Mutating a nanobody against liver fatty acid-binding protein

The target is liver fatty acid-binding protein: MAFSGKYELVSQENFESFMKAIGLPDELVQKGKDAKSVTEYVQDGNHFVVTSTTGAKVLRNEYTVGEEAEIETLSGEKVKTVVHLDGNKLTVNLKAVVSVTELDGDTLTNTFTLNDIVFKRVLKRV

The starting nanobody, numbered sequentially along the chain, is: QVQLVESGGGLVQAGGSLRLSCAASGRGASLYLMGWYRQAPGKQRELVAAILGQGSTYYGDFVKGRFTISRGNAKNTVYLQMNSLSVEDTAVYYCAAWRSAFLADEDYDPDDYYYWGQGTQVTVSS

Predicted complex (target, then binder):
């Protein structure tokens, strides 16, 4: 509902620092830093299907807010966790990483925090 | 701790094929991001191939479709199928494994979560 739609990545901050900090080799980080990315949300009440396409790679997660789900991370690991929704803000803990996604009008802001590294993605509804 | 054991190196004629294996042992080894590096005498170590947790692969540009990385069913073994070998592929090949922040519980330290094998020699004769 509120989140439903397609969002195109328009900017990001600290991509390289974050990807290295989560353990990806430099070569993979360089390949991904300029990749085109589109994220689609399909929301039905508290149920979400989120599909991110970055180049040829597709990351799809399905969850119900407040219920335990298996979330696949940016590096391909699967983590059992609970997604929380407060207003237009989704929050989920992925072990040492905290993910916050906030919708404000047509702007979706996705933030991954690991220690003092804040990786921020800004996406626009298309 | 995780230990990596390479096998399958040896002498092969140009145009030939070779399959390298790397077995990871230790707790949680099946969850690691894994890959292969190589180092020829007098050259810097370079990434040959990597395979992520969900099966996504990366290859160095010099591979040009000749090598294939794959992961065994238990996910603690990776293989490198090397076809159409040339003298330029002569090197010591190292298995590498990385454990990402998404798999770490409390007290994540990236310096504690990457590992290297001792290497296996590949020699391509003309």
């Amino acid at each position: 509902m509120a989140f439903s739609g397609k969002y195109e990545l328009v900017s990001q901050e600290n991509f390289e620092s974050f990807m290295k900090a989560i353990g990806l080799p430099d070569e993979l980080v360089q390949k991904g830093k300029d990749a085109k990315s589109v994220t689609e949300y399909v929301q039905d009440g508290n149920h979400f299907v989120v599909t991110s396409t970055t180049g040829a790679k597709v990351l799809r997660n399905e969850y119900t807010v407040g219920e335990e789900a298996e979330i696949e991370t940016l590096s391909g690991e699967k983590v059992k966790t609970v997604v929380h929704l407060d207003g237009n803000k989704l929050t989920v803990n992925l072990k040492a990483v905290v993910s916050v996604t906030e919708l404000d009008g047509d702007t979706l802001t996705n933030t991954f925090t690991l220690n003092d590294i804040v990786f921020k993605r800004v996406l626009k509804r298309v | 701790q995780v230990q990596l054991v390479e096998s399958g190196g040896g002498l092969v004629q140009a145009g030939g094929s070779l399959r390298l294996s790397c077995a990871a042992s230790g707790r949680g080894a099946s969850l690691y991001l894994m890959g292969w590096y190589r180092q020829a005498p007098g050259k810097q170590r370079e990434l040959v191939a990597a395979i992520l947790g969900q099966g996504s692969t990366y290859y160095g540009d010099f591979v040009k479709g000749r090598f294939t990385i794959s992961r065994g069913n238990a996910k603690n073994t990776v293989y490198l199928q090397m076809n159409s070998l040339s003298v330029e592929d002569t090197a010591v090949y190292y298995c590498a494994a990385w454990r990402s922040a998404f798999l770490a519980d409390e007290d994540y330290d990236p310096d504690d979560y990457y590992y290297w094998g001792q290497g296996t020699q590949v020699t391509v004769s003309s």

Nothing here has been made or tested, and all structures and binding effects are predictions.

The first trial makes Ala101→Tyr, Ala104→Ile and Asp105→Ser in the binder's CDR3. Ala101 shares a backbone hydrogen bond with target Ile22 and touches target Leu114, Ala104 grazes target Lys95 and Ala96, and Asp105 forms a salt bridge with that lysine. In the model, the mutations render the binder less sticky. No reliable pose emerges, so crowding by tyrosine and loss of the charge pair are only possibilities.

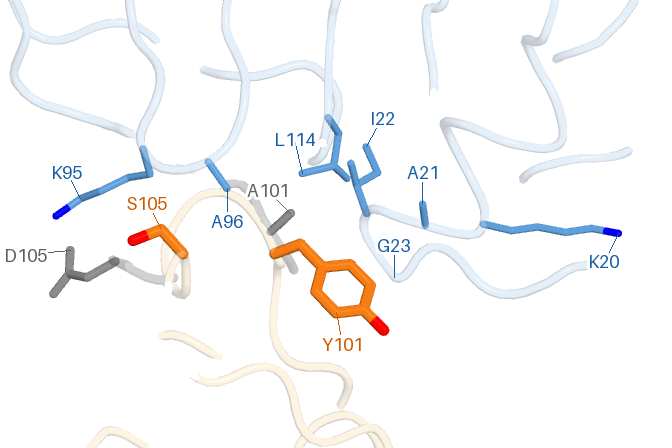
Ala101→Tyr and Asp105→Ser near target Ile22 and Lys95, with old side chains gray, new ones orange and target residues blue. Throughout, dashed lines are the polar contacts of just the one model drawn; a bond that most other predictions lack is treated as absent in the text.

Next come Ser100→Asp and Tyr108→Phe. Ser100 hydrogen-bonds to target Glu77, while Tyr108 bonds to the backbone of target Ala21 and rests on target Leu114. The pair leaves a weaker predicted binder, with no dependable placement. Aspartate may repel the glutamate, and phenylalanine lacks tyrosine's hydrogen-bonding hydroxyl.

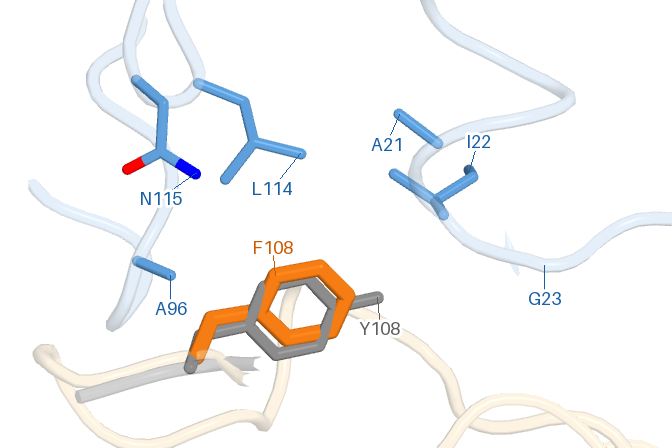
Tyr108→Phe near target Ala21 and Leu114.

Consider Leu52→Lys, Tyr58→Ile and Phe102→Met. The first two residues, in CDR2, lie against target Leu28, and Phe102 sits among target Phe18, Ile22, Thr73, Leu94 and Val97. Predicted affinity falls relative to the running best, still the starting design. The pose is uncertain, but disturbing two hydrophobic contacts at once is a plausible cause.

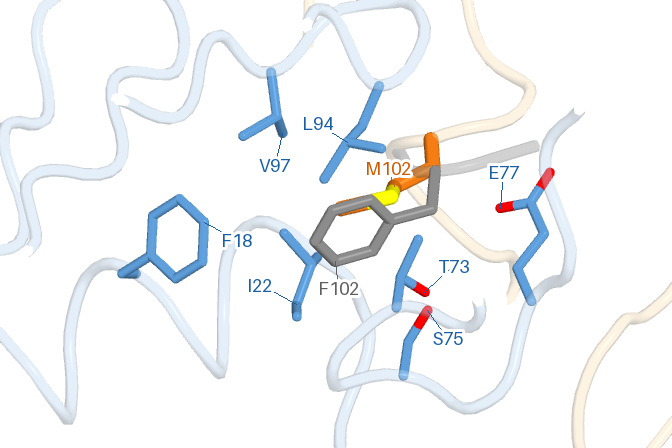
Phe102→Met among target Phe18, Ile22, Leu94 and Val97.

The fourth trial combines Tyr32→Ser and Leu33→Ser in CDR1 with Tyr58→Trp. Tyr32 has no steady contact, Leu33 skims target Leu24, Ser75 and Glu77, and Tyr58 leans on target Leu28. The set is predicted to enhance affinity and becomes the running best. Ser32 now hydrogen-bonds to target Glu77 and Ser33 to the backbone of target Gly23, while Trp58 keeps the leucine contact. Binder Arg99 and Ser100 gain bonds to the target backbone at Gly23 and Ile22, and framework Tyr37 meets target Glu27, though Ala101 stops packing against target Ile22. Smaller CDR1 residues may let the loops settle closer, but the credit is shared.

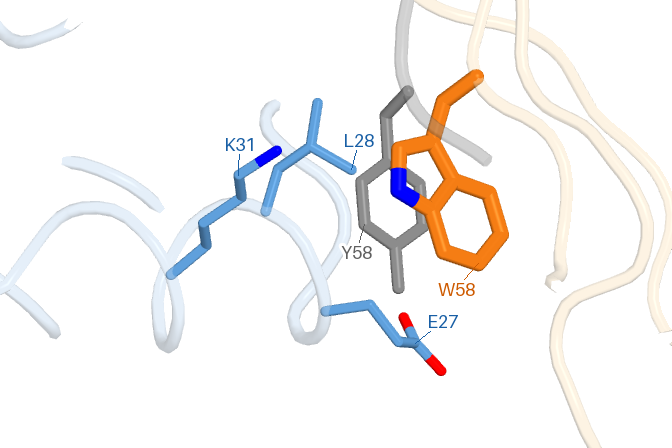
Tyr58→Trp beside target Glu27, Leu28 and Lys31.

Ser100→His alters a residue that now hydrogen-bonds to both target Ile22 and Glu77. What it produces is weaker predicted binding. Histidine still touches the isoleucine but makes neither bond. Binder Ser32 and Arg99 lose their bonds too, and Tyr108 leaves target Leu114, suggesting the ring is too bulky for this polar network.

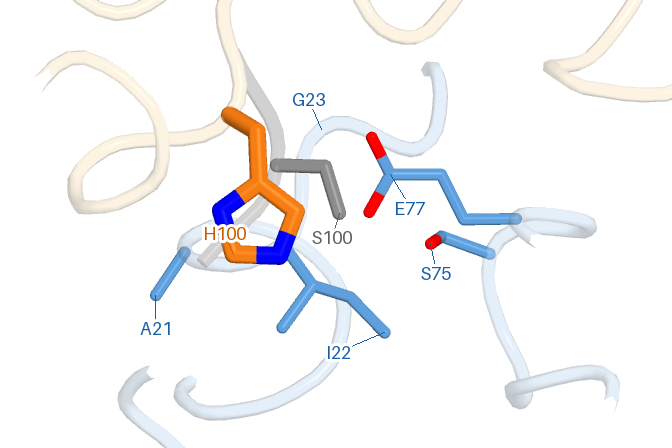
Ser100→His near target Ile22, Gly23 and Glu77.

Gln54→Asp changes a CDR2 residue lying against target Gly76. Versus the running best, the variant is predicted to bind better, and it is carried forward. Asp54 forms a salt bridge with target Lys57 and a backbone-to-backbone hydrogen bond with target Ser75. The gain belongs to this mutation alone, probably because a short acidic side chain complements the lysine.

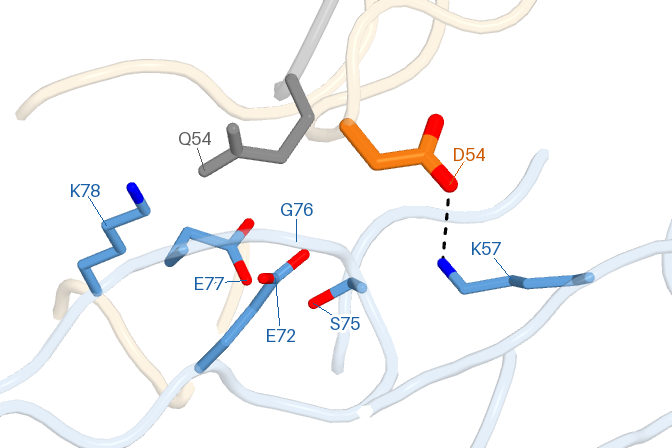
Gln54→Asp near target Lys57, Ser75 and Gly76.

Ser33→His, Phe102→Trp and Tyr113→Gln follow. Ser33 bonds to target Gly23, Phe102 occupies the hydrophobic patch around target Ile22 and Val97, and Tyr113 touches target Lys20. Together they render the modelled binder far less sticky. There is no trustworthy pose, although the larger rings at 33 and 102 may simply not fit.

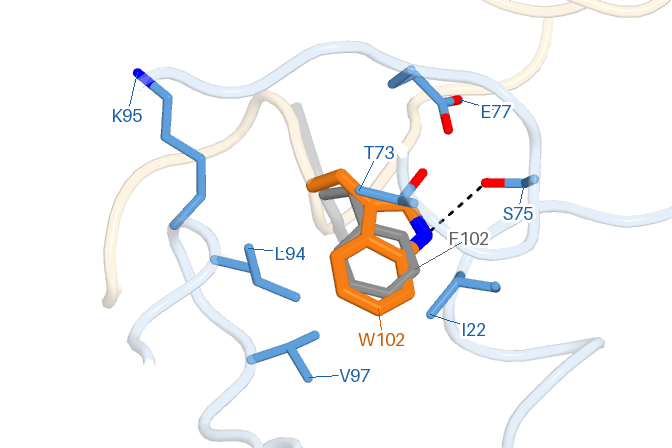
Phe102→Trp among target Ile22, Thr73, Leu94 and Val97.

Leu103→Val and Ala104→Val replace a leucine resting on target Glu77 and an alanine brushing target Lys95 and Ala96. They leave the nanobody a weaker binder in the calculation. Val103 keeps its contact and Val104 adds a backbone hydrogen bond with target Ala96, so the contacts do not explain the loss.

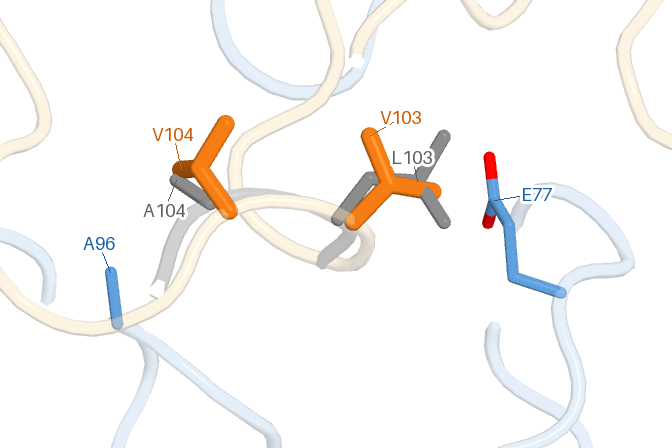
Leu103→Val and Ala104→Val beside target Glu77 and Ala96.

Now take Leu31→Ile and Glu106→Asp. Leu31 has no persistent target contact, and Glu106 only just reaches target Ala96. Predicted affinity rises, and both mutations join the running best. Neither new residue holds the target steadily, but binder Ala101 gains a backbone hydrogen bond with target Ala96. The benefit may be indirect, through loop shape, and cannot be assigned to either mutation.

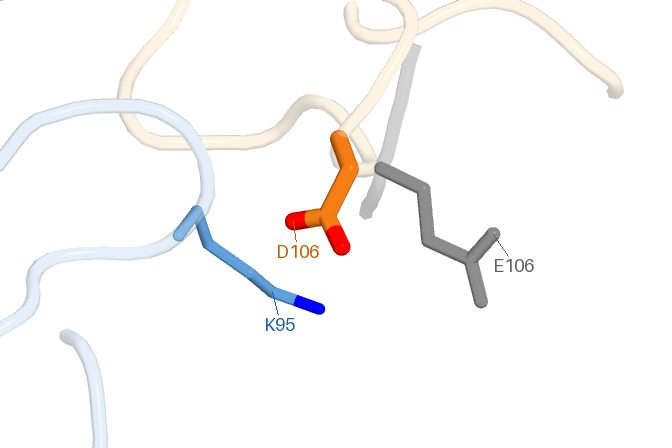
Glu106→Asp near target Lys95.

The tenth trial makes Ser33→Lys, Gly53→Leu and Phe102→Leu. Ser33 bonds to target Gly23, Gly53 grazes target Ser75 and Gly76, and Phe102 covers its patch, now also touching target Glu77. Compared with the running best, the trio is predicted to reduce affinity sharply. With no credible pose, added bulk at two small positions and a lost aromatic ring remain suspects only.

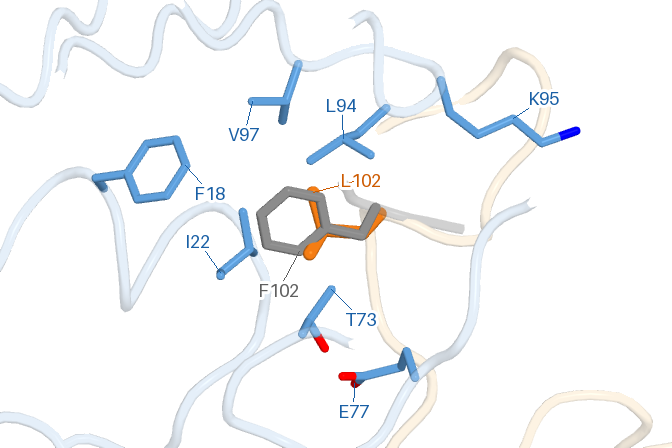
Phe102→Leu among target Phe18, Ile22, Leu94 and Val97.

Ser33→Phe changes only the serine bonded to target Gly23. The result is much weaker computed binding. The ring contacts target Gly23, Leu24, Pro25 and Ser75, but the serine's hydrogen bond goes, as do those from binder Tyr37, Asp54 and Arg99. Asp54 also ends up near the like-charged target Glu72. Bulk here seems to displace the surrounding interface, costing more than the new packing returns.

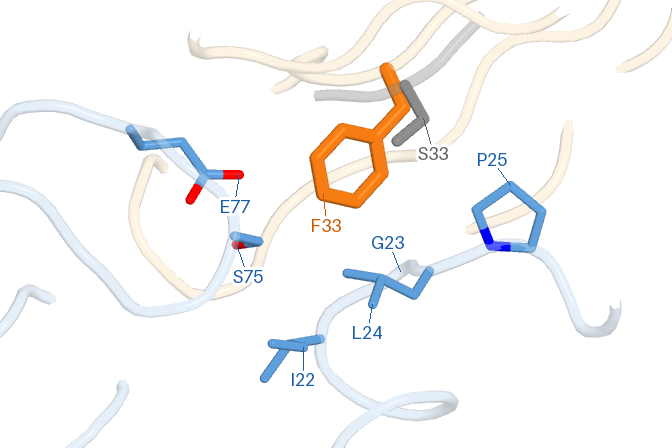
Ser33→Phe beside target Gly23, Leu24, Pro25 and Ser75.

Phe102→Met and Tyr108→Lys replace two CDR3 aromatics, one in the hydrophobic patch and the other against target Ala21, Leu114 and Asn115. Versus the running best, this variant is expected to bind worse. Met102 retains only target Thr73 and Val97, and Lys108 hardly reaches target Asn115. Binder Tyr113 picks up target Ala21, but Asp54, Ser100 and Ala101 each lose a hydrogen bond. Flexible chains apparently substitute poorly for these broad rings.

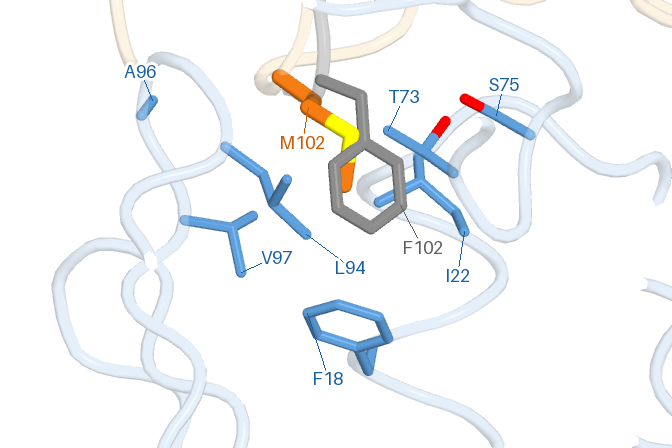
Phe102→Met near target Phe18, Ile22, Thr73 and Val97.

Asp54→Ser, Trp58→Tyr and Ala104→Leu come next. Asp54 pairs with target Lys57, Trp58 lies on target Leu28, and Ala104 skims target Lys95 and Ala96. The mutations make the binder less sticky in the prediction. Ser54 keeps the backbone bond to target Ser75, Tyr58 keeps the leucine contact, and Leu104 adds a backbone bond to target Ala96. The missing salt bridge is a likely contributor, though this trial does not isolate it.

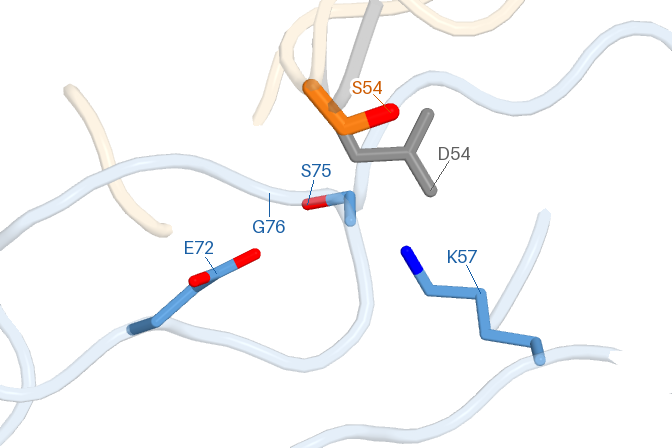
Asp54→Ser near target Lys57, Glu72 and Ser75.

Ser32→Lys, Phe102→Trp and Asp105→Met alter, respectively, the serine bonded to target Glu77, the ring in the hydrophobic patch and an aspartate that now only brushes target Lys95. They leave a far weaker predicted binder that cannot be placed reliably. Both designs with Trp102 fare very poorly, consistent with limited room, but both carry other mutations.

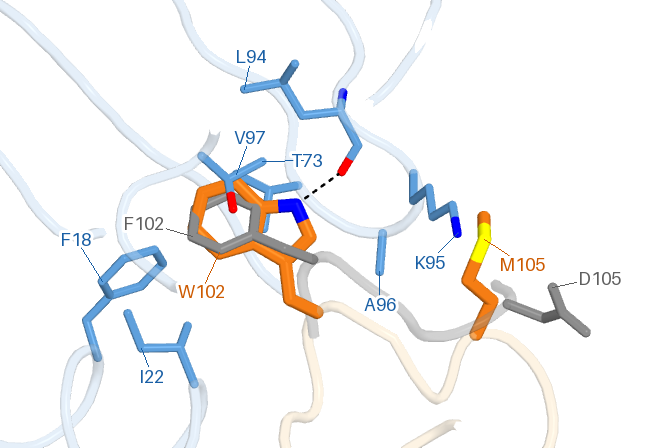
Phe102→Trp and Asp105→Met near target Ile22, Lys95 and Val97.

Consider Ser32→Val alone, again at the residue bonded to target Glu77. Modelled affinity drops steeply relative to the running best. Valine presses against target Gly23 and Glu77 without the hydrogen bond, and binder Asp54, Ser100 and Ala101 each lose one as well. A branched nonpolar group probably suits this charged neighbor poorly and unsettles the adjacent loops.

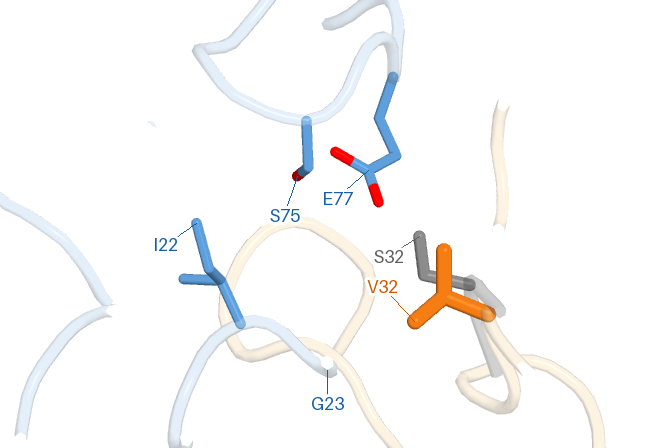
Ser32→Val beside target Gly23 and Glu77.

Phe102→Arg replaces just the ring that contacts target Phe18, Ile22, Thr73, Glu77, Leu94 and Val97. It is predicted to reduce affinity greatly, and no convincing pose remains. The likely reason is the cost of putting a charge among mostly nonpolar side chains, even with a glutamate nearby.

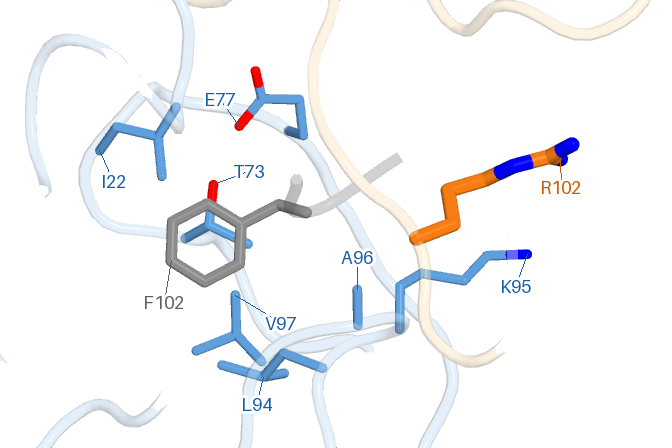
Phe102→Arg, overlaid on the earlier design's pose, near target Ile22, Glu77 and Val97.

Ser32→Tyr, Ser33→His and Pro110→Glu change the serines bonded to target Glu77 and Gly23, plus a proline grazing target Asn115. What they produce is far weaker predicted binding. Tyr32 bonds to the target backbone at Gly76 and Glu77, but His33 makes only glancing contacts and Glu110 approaches the negative target Asp116. Despite some extra CDR3 packing, binder Asp54, Arg99 and Ser100 lose bonds to the target backbone. Crowding and repulsion may both contribute.

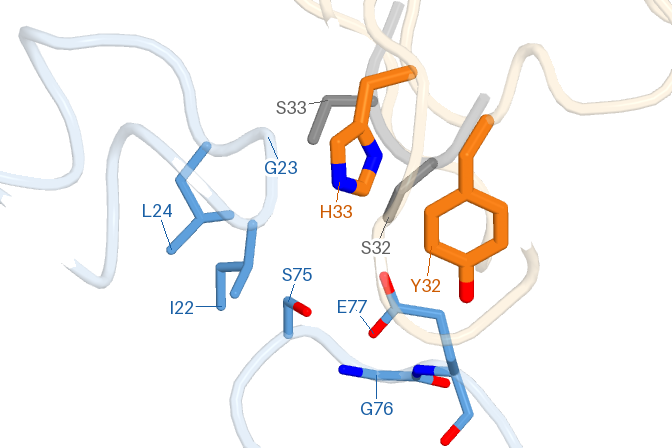
Ser32→Tyr and Ser33→His near target Gly23, Gly76 and Glu77.

Another trial brings Ala101→Leu, Phe102→His and Pro110→Ser. Ala101 makes backbone bonds with target Ala21 and Ala96, Phe102 fills its patch, and Pro110 brushes target Asn115. Versus the running best, the variant binds much worse in the model. Leu101 keeps only the first bond, and Ser110 has no steady contact. His102 bonds to target Ser75 and Ala96 but gives up target Phe18, Thr73 and Leu94, while binder Ser32 and Ser100 lose their bonds to target Glu77. The new polar contacts seem unable to repay those losses.

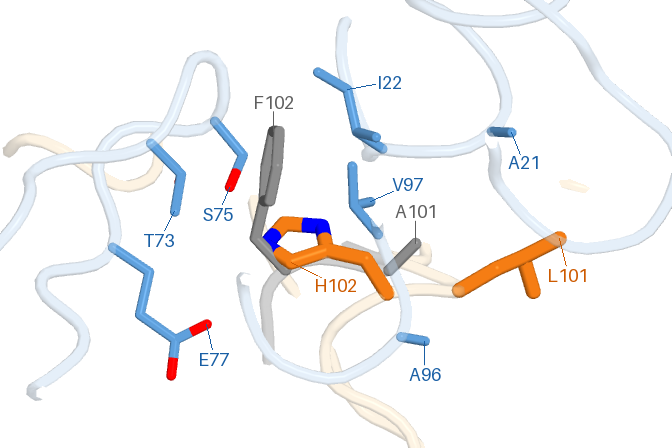
Phe102→His and Ala101→Leu near target Ala21, Ile22, Ser75 and Ala96.

The best design overall comes from the ninth trial and carries Leu31→Ile, Tyr32→Ser, Leu33→Ser, Gln54→Asp, Tyr58→Trp and Glu106→Asp. It is predicted to bind far better than the start, with moderate confidence in the modelled interface.

Its sequence is: QVQLVESGGGLVQAGGSLRLSCAASGRGASISSMGWYRQAPGKQRELVAAILGDGSTWYGDFVKGRFTISRGNAKNTVYLQMNSLSVEDTAVYYCAAWRSAFLADDDYDPDDYYYWGQGTQVTVSS

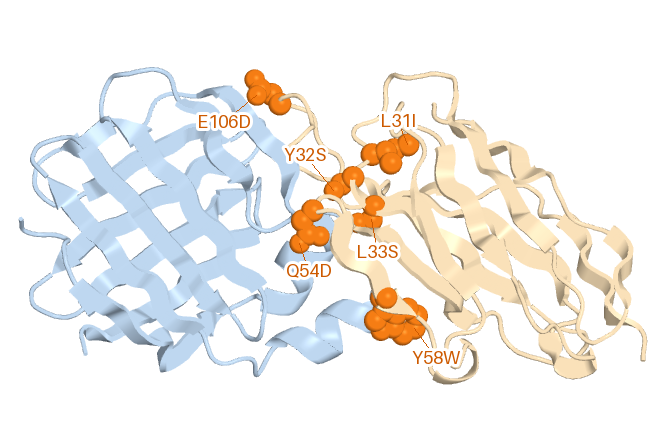
The final complex, with the target pale blue, the binder pale orange and side chains that differ from the start as orange spheres.

Against this target, the predictions favor a hydrophobic anchor surrounded by close hydrogen bonds. Binder Phe102 is the anchor, meeting target Phe18, Ile22, Leu94 and Val97. Every design that replaces it fares worse, although only arginine is tried alone. Binder Tyr108 against target Ala21 and Leu114, and binder Leu52 and Trp58 against target Leu28, extend the packing, though their individual contributions are unresolved.

The predictions also favor small polar residues at binder positions 32, 33 and 100, where serines bond to target Glu77 and the target backbone at Ile22 and Gly23, along with aspartate at 54 facing target Lys57. Alanine appears preferable at binder 101 and 104, on the evidence of combined mutations only. They argue against bulky or nonpolar replacements for the three serines, a positive charge at 102, and extra packing that comes at the expense of the hydrogen-bond network.